Designing a minibinder against a Methanobrevibacter PIN domain protein

The target is a PIN domain-containing protein from Methanobrevibacter.

Target sequence: MIFLDTSYIIGLIIKNDRYCNISNDIKSNLKNEAKITNITVLIEVLNSLNKYNFHGDVGELVKYLLSCNIFHFLTFDDYQIAINLFKYYDGGINFSDCTILESMQKHGITRIASFDSDFDKIRGIQRIGGV

Starting minibinder: DDDDDSDDTKALKRALAAYLARAMLGDSSERLPKLFDFFLEIVNDMSDDELVKLAVNALANNPDESLKKAAKKRGSPFAGSAEKYAKKFGLPLN

In silico complex, binder last:
């Protein structure tokens, strides 16, 4: 099972994005693998659409994310753990990424589709982000 | 968005839309009716398999009584699919 990060999703939906070709290659390799994402990724993707002048169907995009095999709706306790991770990394990992780490840890996930090299700092995480 | 939906399917879709709206904005936001309409449109386009996935993922983290009641009303085929799905992905059933 692989976690789908914001940067991977942006590469799939924004044709002018620098990661578009890499995201589509990763998507082809993941067609039979179970997928997980979380509420943070949904919010970040929606927030990014204005920046990229997205012209696609927002409803289909939201449906795609909600249709992951696991969609983690973070609880209050999950956010508390994410805050503790944020403190532990002392500014090395942003808070949004700390919520992703909590989702991955809670569900036993070690692989992430992402172009954010900050995930390479984390022991036991394999980033799938362009080879 | 299909008039062929049973009353129990319509009720589940409305309960899921309400859950999604509250999950994003909280229970007391004055914007809930607009966000409810947005999510209802998305959920209306979902297949039964997609509805099972969403309901299981929603109930795994928050015991929403309205969603739980609506899911129960869908009957044994839906409940059996939800149980199988939850076991497959290690999700709790609430």
């Amino acid at each position: 099972m692989i976690f789908l990060d914001t940067s991977y999703i942006i590469g799939l939906i924004i044709k002018n994005d620098r990661y578009c070709n890499i995201s589509n290659d990763i998507k082809s390799n993941l067609k039979n693998e179970a997928k997980i994402t979380n509420i943070t990724v949904l919010i970040e993707v929606l927030n990014s659409l204005n920046k990229y002048n997205f012209h696609g169907d927002v409803g289909e995009l939201v449906k795609y994310l909600l249709s992951c095999n696991i969609f983690h709706f973070l609880t209050f306790d999950d956010y508390q753990i994410a805050i503790n991770l944020f403190k532990y990394y002392d500014g090395g990992i942003n808070f949004s990424d700390c919520t992703i780490l909590e989702s991955m840890q809670k569900h036993g996930i070690t692989r992430i589709a992402s172009f954010d090299s900050d995930f390479d700092k984390i022991r036991g995480i394999q980033r799938i982000g362009g080879v | 968005d299909d008039d062929d939906d049973s009353d129990d399917t319509k009720a589940l879709k409305r309960a899921l839309a309400a859950y999604l709206a509250r999950a994003m904005l909280g229970d007391s936001s004055e914007r809930l009716p607009k966000l409810f309409d947005f999510f209802l449109e998305i959920v209306n386009d979902m297949s039964d398999d997609e509805l099972v996935k969403l309901a299981v993922n929603a109930l795994a983290n928050n015991p929403d009584e309205s969603l739980k009641k609506a899911a129960k009303k869908r009957g044994s085929p839906f409940a059996g699919s939800a149980e199988k799905y939850a076991k497959k992905f290690g999700l709790p059933l609430n």

Every structure and every effect on binding described here comes from computation, not experiment.

The first mutant is Ile42→Val, in binder helix 2, where isoleucine lies against Gly59, Val62 and Lys63 of a target helix. The swap is predicted to improve the grip, and it becomes the working design. Valine keeps those contacts, while binder Phe38 gains target Val58 and Gly59, and binder Phe39 gains Val62. The smaller side chain may let the helices settle closer.

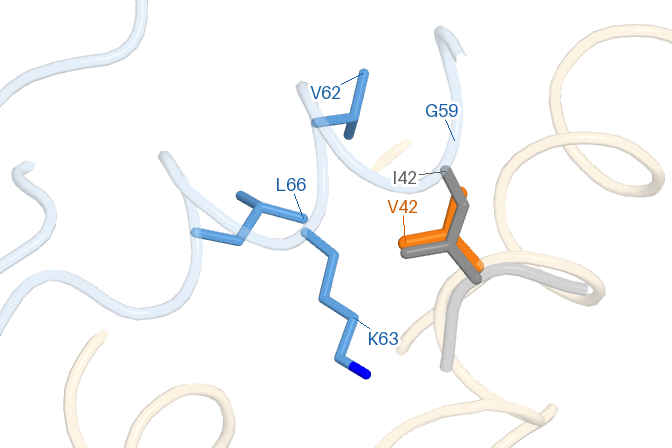
Ile42→Val beside target Gly59, Val62, Lys63 and Leu66, with the old side chain gray, the new one orange and the target blue. In every panel, a dashed line is a polar contact in that particular model; a bond that most other predictions lack is treated as absent in the text.

Next come Asn57→Gln and Leu91→Met. In helix 3, Asn57 hydrogen-bonds to the target backbone at Asn69 and Phe71, while Leu91, in a loop, touches target Ile70. The complex is likely far looser than with the working design. No reliable binding mode emerges. Glutamine may overshoot the backbone groups that asparagine reaches, though methionine could share the blame.

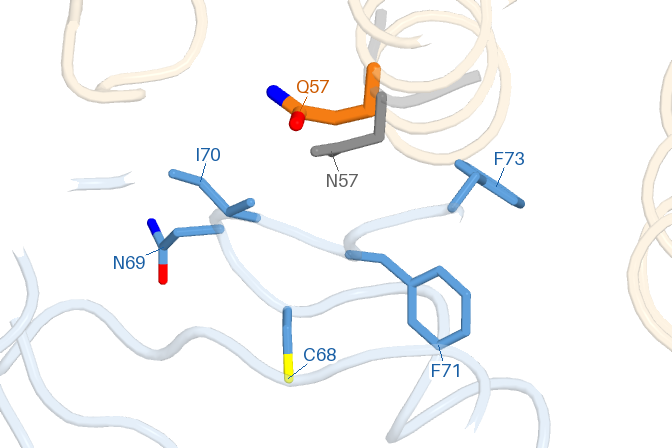
Asn57→Gln near target Asn69, Ile70 and Phe71.

Phe38→Met, Asn57→Trp and Asn61→Arg go in together. Besides the Asn57 hydrogen bonds, they involve Phe38's contact with the target helix and Asn61's with target His72 and Phe73. With these installed, the binder is expected to be much inferior. Its placement becomes uncertain. Tryptophan cannot reproduce asparagine's amide bonding, but any of the swaps might be responsible.

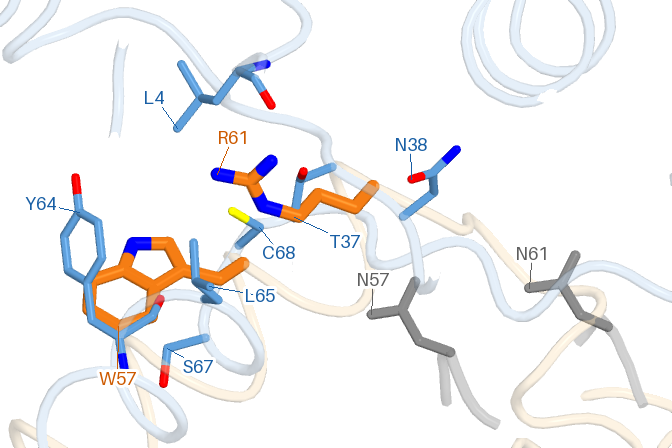
Asn61→Arg and Asn57→Trp laid onto the earlier design's pose, near target Tyr64, Leu65, Ser67 and Cys68.

Ala58→Phe enlarges a helix 3 residue that touches target Phe73. This is likely very detrimental to binding. The model finds no convincing complex, suggesting there is room here for a methyl group but not a ring.

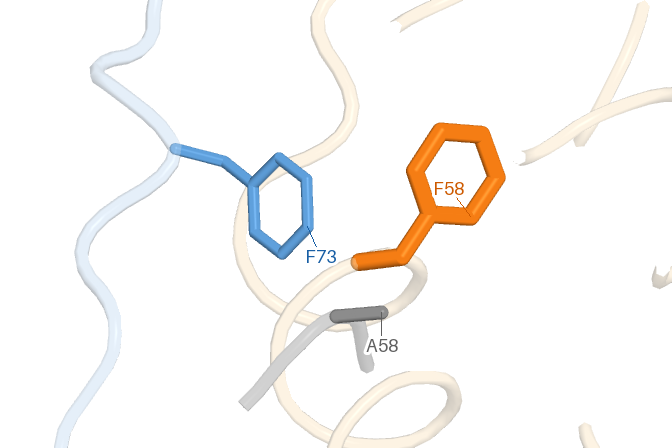
Ala58→Phe beside target Phe73.

Leu20→Arg changes a helix 1 residue resting on target Leu66 and Phe73. Grafting it onto the working design sharply loosens the predicted grip. The binder no longer docks reliably, probably because a charge is costly to bury against these nonpolar side chains.

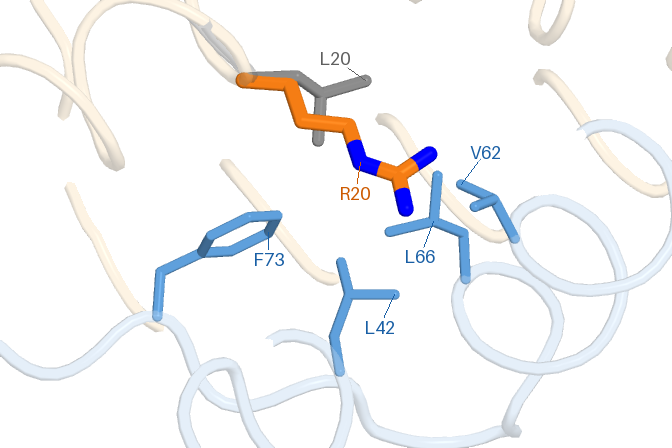
Leu20→Arg laid onto the earlier design's pose, near target Leu42, Val62, Leu66 and Phe73.

Phe38→Gly removes the ring covering target Val58, Gly59 and Val62. The resulting complex is likely much looser. Glycine makes no lasting contact, so hydrophobic burial is lost, and its flexibility may also weaken helix 2.

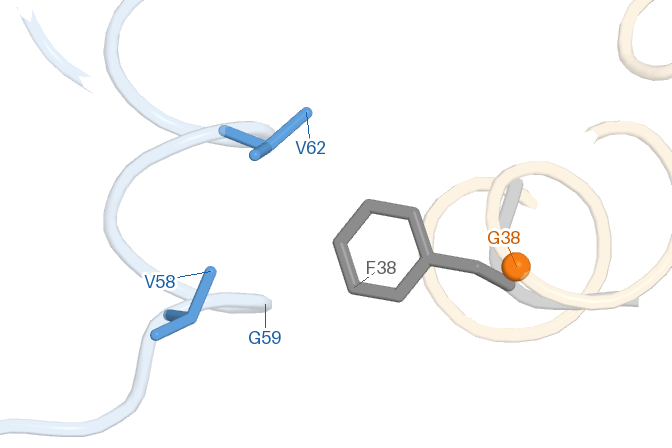
Phe38→Gly opposite target Val58, Gly59 and Val62.

Ala23→Glu is paired with Asp45→Lys. Ala23 touches target Phe73, while Asp45 forms a salt bridge and a backbone hydrogen bond with target Lys63 and sits near the like-charged Glu60. The mutant is predicted to be a far poorer binder, and its position on the target is unresolved. An acid against Phe73 or a lysine facing Lys63 could each explain this.

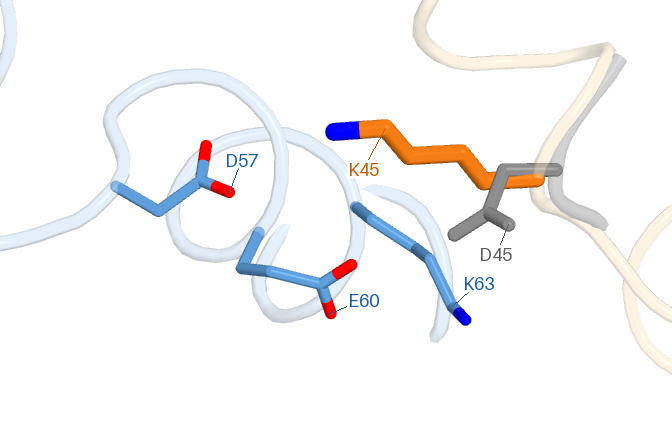
Asp45→Lys near target Asp57, Glu60 and Lys63.

Tyr19→Ala, Ala58→Val and Asn61→Ala all alter residues touching target Phe73. Together they are likely detrimental to binding. Val58 and Ala61 still reach that ring, but Ala19 does not. Binder Met24 picks up target Ile39, while binder Phe39, Met46 and Leu54 lose hydrophobic contacts. Thinner packing is a plausible cause, though no swap is isolated.

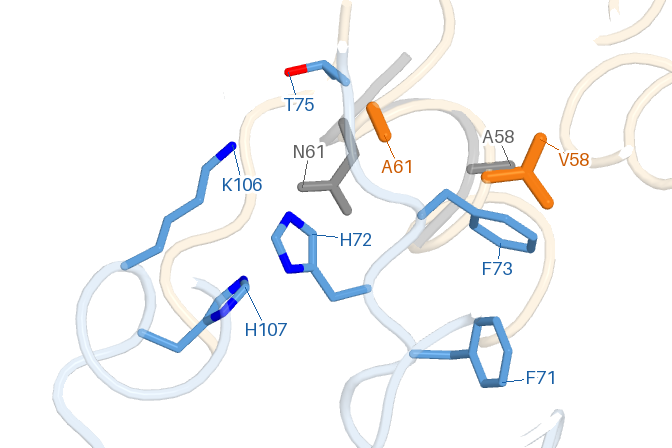
Asn61→Ala and Ala58→Val near target Phe71, His72 and Phe73.

In helix 5 come Tyr85→His and Phe89→Tyr. Tyr85 hydrogen-bonds to the backbone of target Asn69, and Phe89 lies against target Met1, Asn69 and Ile70. The pair tightens the modelled grip and joins the working design. His85 preserves the backbone bond, while Tyr89 adds contact with target Ala34 and a hydrogen bond to Asn69. Binder Glu50 also settles against target Lys63 and Ser67. The new hydroxyl may suit this partly polar patch, but the credit belongs to the pair.

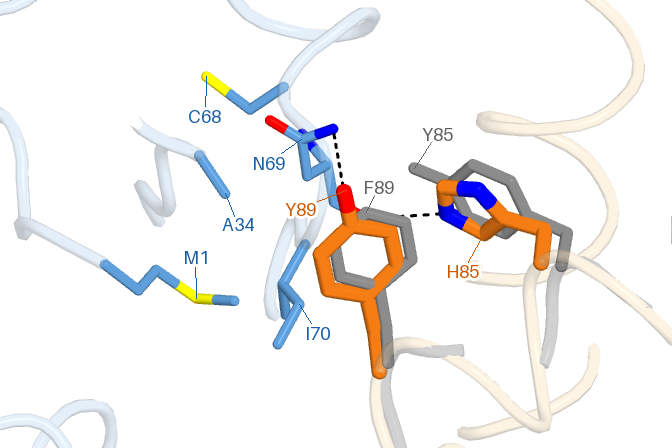
Phe89→Tyr and Tyr85→His near target Met1, Ala34, Asn69 and Ile70.

Tyr19→Ala now goes in alone, removing a ring that meets target Phe73. The complex is likely far looser than with the working design. Ala19 loses the contact, and binder Asn61 shifts from Phe73 to target His72. New contacts from binder Glu50 and Ala58 do not compensate, so the aromatic pairing appears important. Why the earlier mutant containing this swap suffered less is unclear.

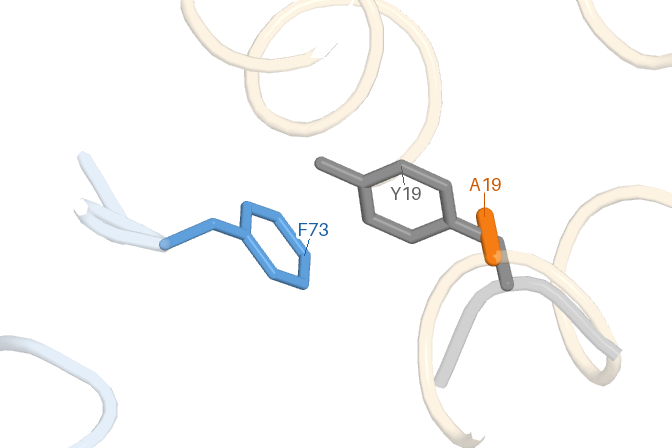
Tyr19→Ala opposite target Phe73.

Val42→Ile restores the original residue where valine now touches target Val62 and Lys63. The binder is expected to be about equivalent, and valine stays. Isoleucine reaches target Gly59, but binder Phe38 loses Gly59 and Phe39 loses Val62. The trade seems even in this background, so valine's earlier advantage is not general.

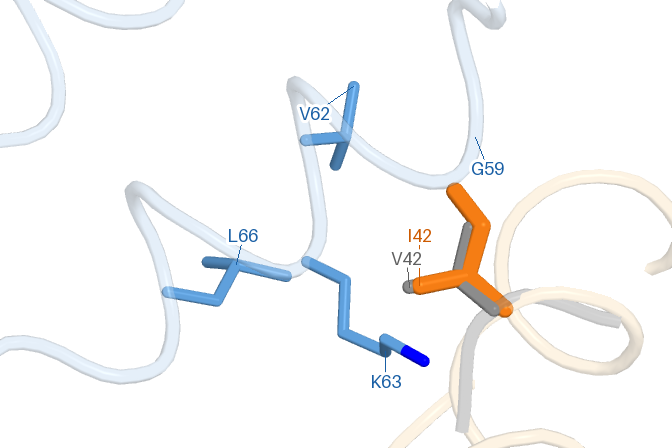
Val42→Ile beside target Gly59, Val62, Lys63 and Leu66.

Leu20→Val comes with Gly80→Lys and Pro92→Lys. Of the old residues, only Leu20 touches the target, at Leu66 and Phe73. The combination is likely beneficial for binding and is carried forward. Val20 keeps those partners, and neither lysine engages the target. Binder Phe39 gains target Leu66, Asn57 bonds to the backbone of target Cys68, and Phe38 loses Gly59. Valine may allow a snugger fit, or the lysines may act through the binder's fold.

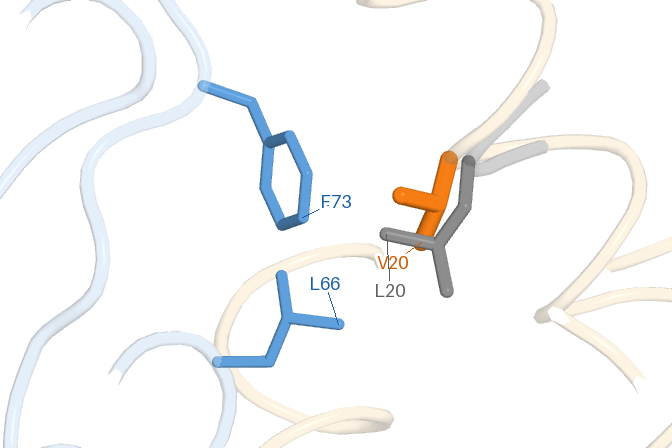
Leu20→Val beside target Leu66 and Phe73.

The next mutant combines Phe39→Tyr, Asn57→His and Tyr89→Val. Phe39 lies on target Val62 and Leu66, Asn57 bonds to the backbone of target Cys68 and Phe71, and Tyr89 spans the patch around target Asn69. These swaps greatly weaken the predicted grip. Tyr39 and His57 retain the old contacts, with histidine also touching Phe73, whereas Val89 loses target Met1, Ala34 and the Asn69 hydrogen bond. That loss is the most visible suspect, though a hydroxyl buried at position 39 could also hurt.

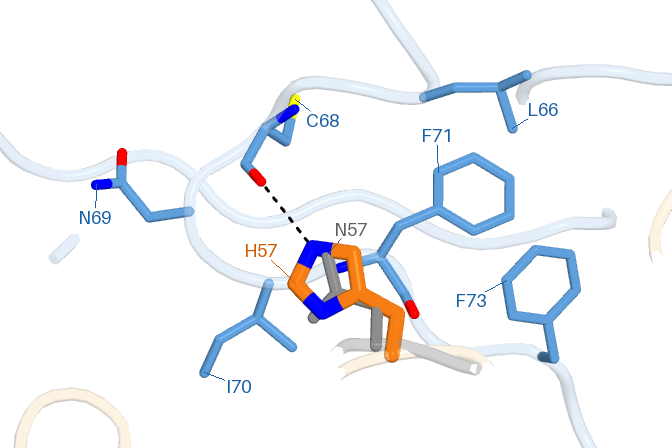
Asn57→His near target Cys68, Ile70, Phe71 and Phe73.

Leu35→Met changes a helix 2 residue with no lasting hold on the target. The complex is likely tighter, and the swap enters the working design. Methionine does not engage the target either, so the contacts offer no explanation.

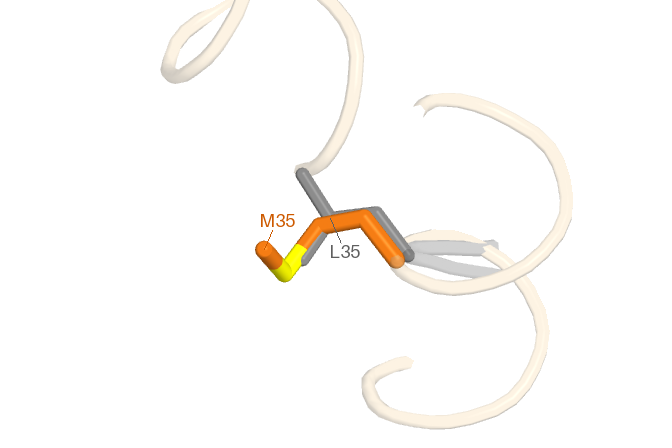
Leu35→Met, with no target residue close enough to draw.

Asp27→Glu and Asp45→Glu lengthen two acids. Asp27 is clear of the target, while Asp45 pairs with target Lys63 near Glu60. The mutant should be an equivalent binder and is not kept. Glu27 stays clear, and Glu45 exchanges the salt bridge for a backbone hydrogen bond to Lys63 while escaping Glu60. Lost attraction and relieved repulsion may cancel.

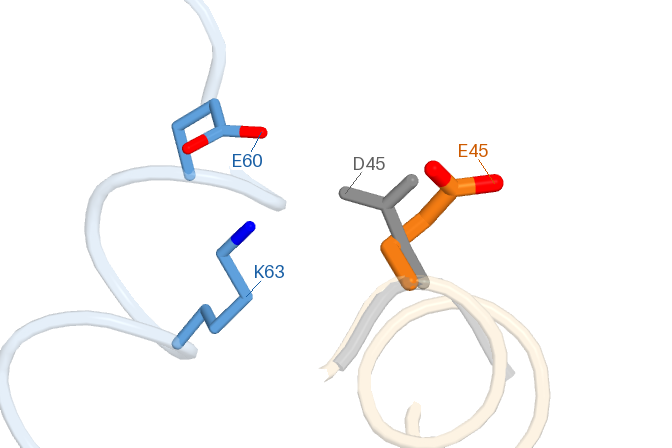
Asp45→Glu near target Glu60 and Lys63.

Ala58→Lys accompanies Tyr89→Phe. Ala58 now only grazes target Phe73, and Tyr89 hydrogen-bonds to target Asn69. The pair is likely very detrimental to binding. Phe89 keeps the packing but loses the hydrogen bond, Lys58 merely brushes Phe73, and binder Asn57 loses contact with that ring. Since earlier working designs tolerated Phe89, the long, charged lysine may be the larger problem.

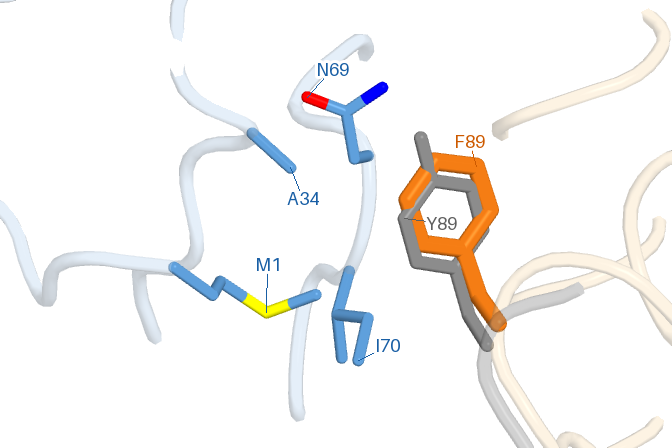
Tyr89→Phe near target Met1, Ala34, Asn69 and Ile70.

Phe36→Tyr adds a hydroxyl to a helix 2 residue that does not engage the target. It leaves the predicted grip about unchanged and is not adopted. Tyrosine also stays out of the interface, which probably explains the indifference.

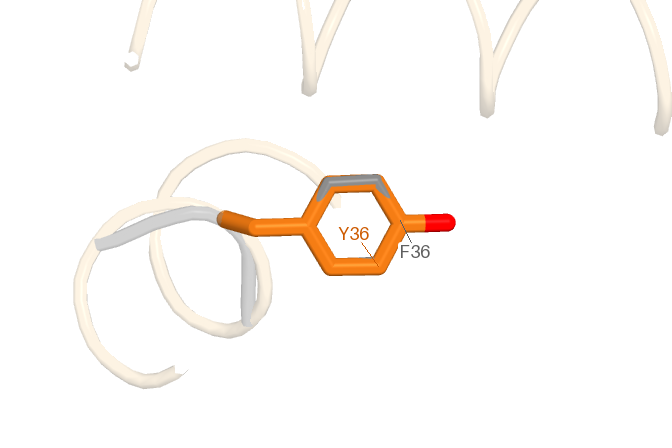
Phe36→Tyr, with no target residue close enough to draw.

The best design overall carries Leu20→Val, Leu35→Met, Ile42→Val, Gly80→Lys, Tyr85→His, Phe89→Tyr and Pro92→Lys. It is predicted to bind far better than the starting design, with a confidently modelled interface.

Final sequence: DDDDDSDDTKALKRALAAYVARAMLGDSSERLPKMFDFFLEVVNDMSDDELVKLAVNALANNPDESLKKAAKKRGSPFAKSAEKHAKKYGLKLN

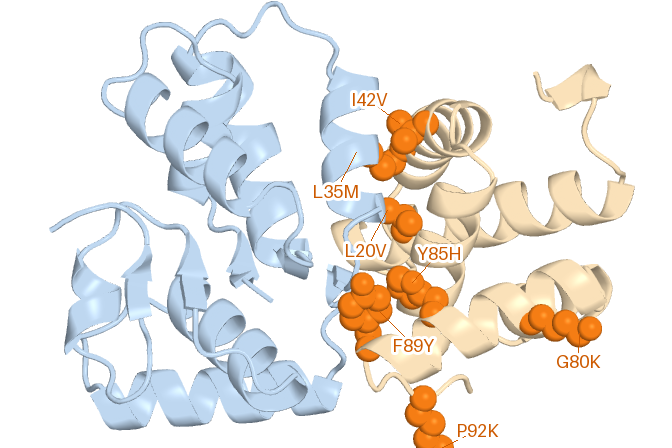
The final complex, with the target pale blue, the binder pale orange and side chains that differ from the start as orange spheres.

The predictions favor a close, largely hydrophobic fit around target Phe73, Leu66 and Val62. On the binder, that means an aromatic ring at 19, a branched nonpolar residue at 20, and alanine at 23 and 58, with Leu54 and Asn61 also meeting Phe73 and Met24 reaching target Leu42 and Ile43. Along the target helix, they favor Phe38, Phe39, valine or isoleucine at 42, and Met46. Either acid seems acceptable at binder position 45, facing target Lys63.

Around target residues 68 to 71, the models favor packing combined with hydrogen bonds, supplied by binder Asn57, His85 and Tyr89, with Leu91 against Ile70. Every mutant replacing Asn57 fares badly, although each carries other swaps too. The clearest things to avoid are stripping the rings from binder positions 19 and 38, burying a charge at 20 and crowding position 58.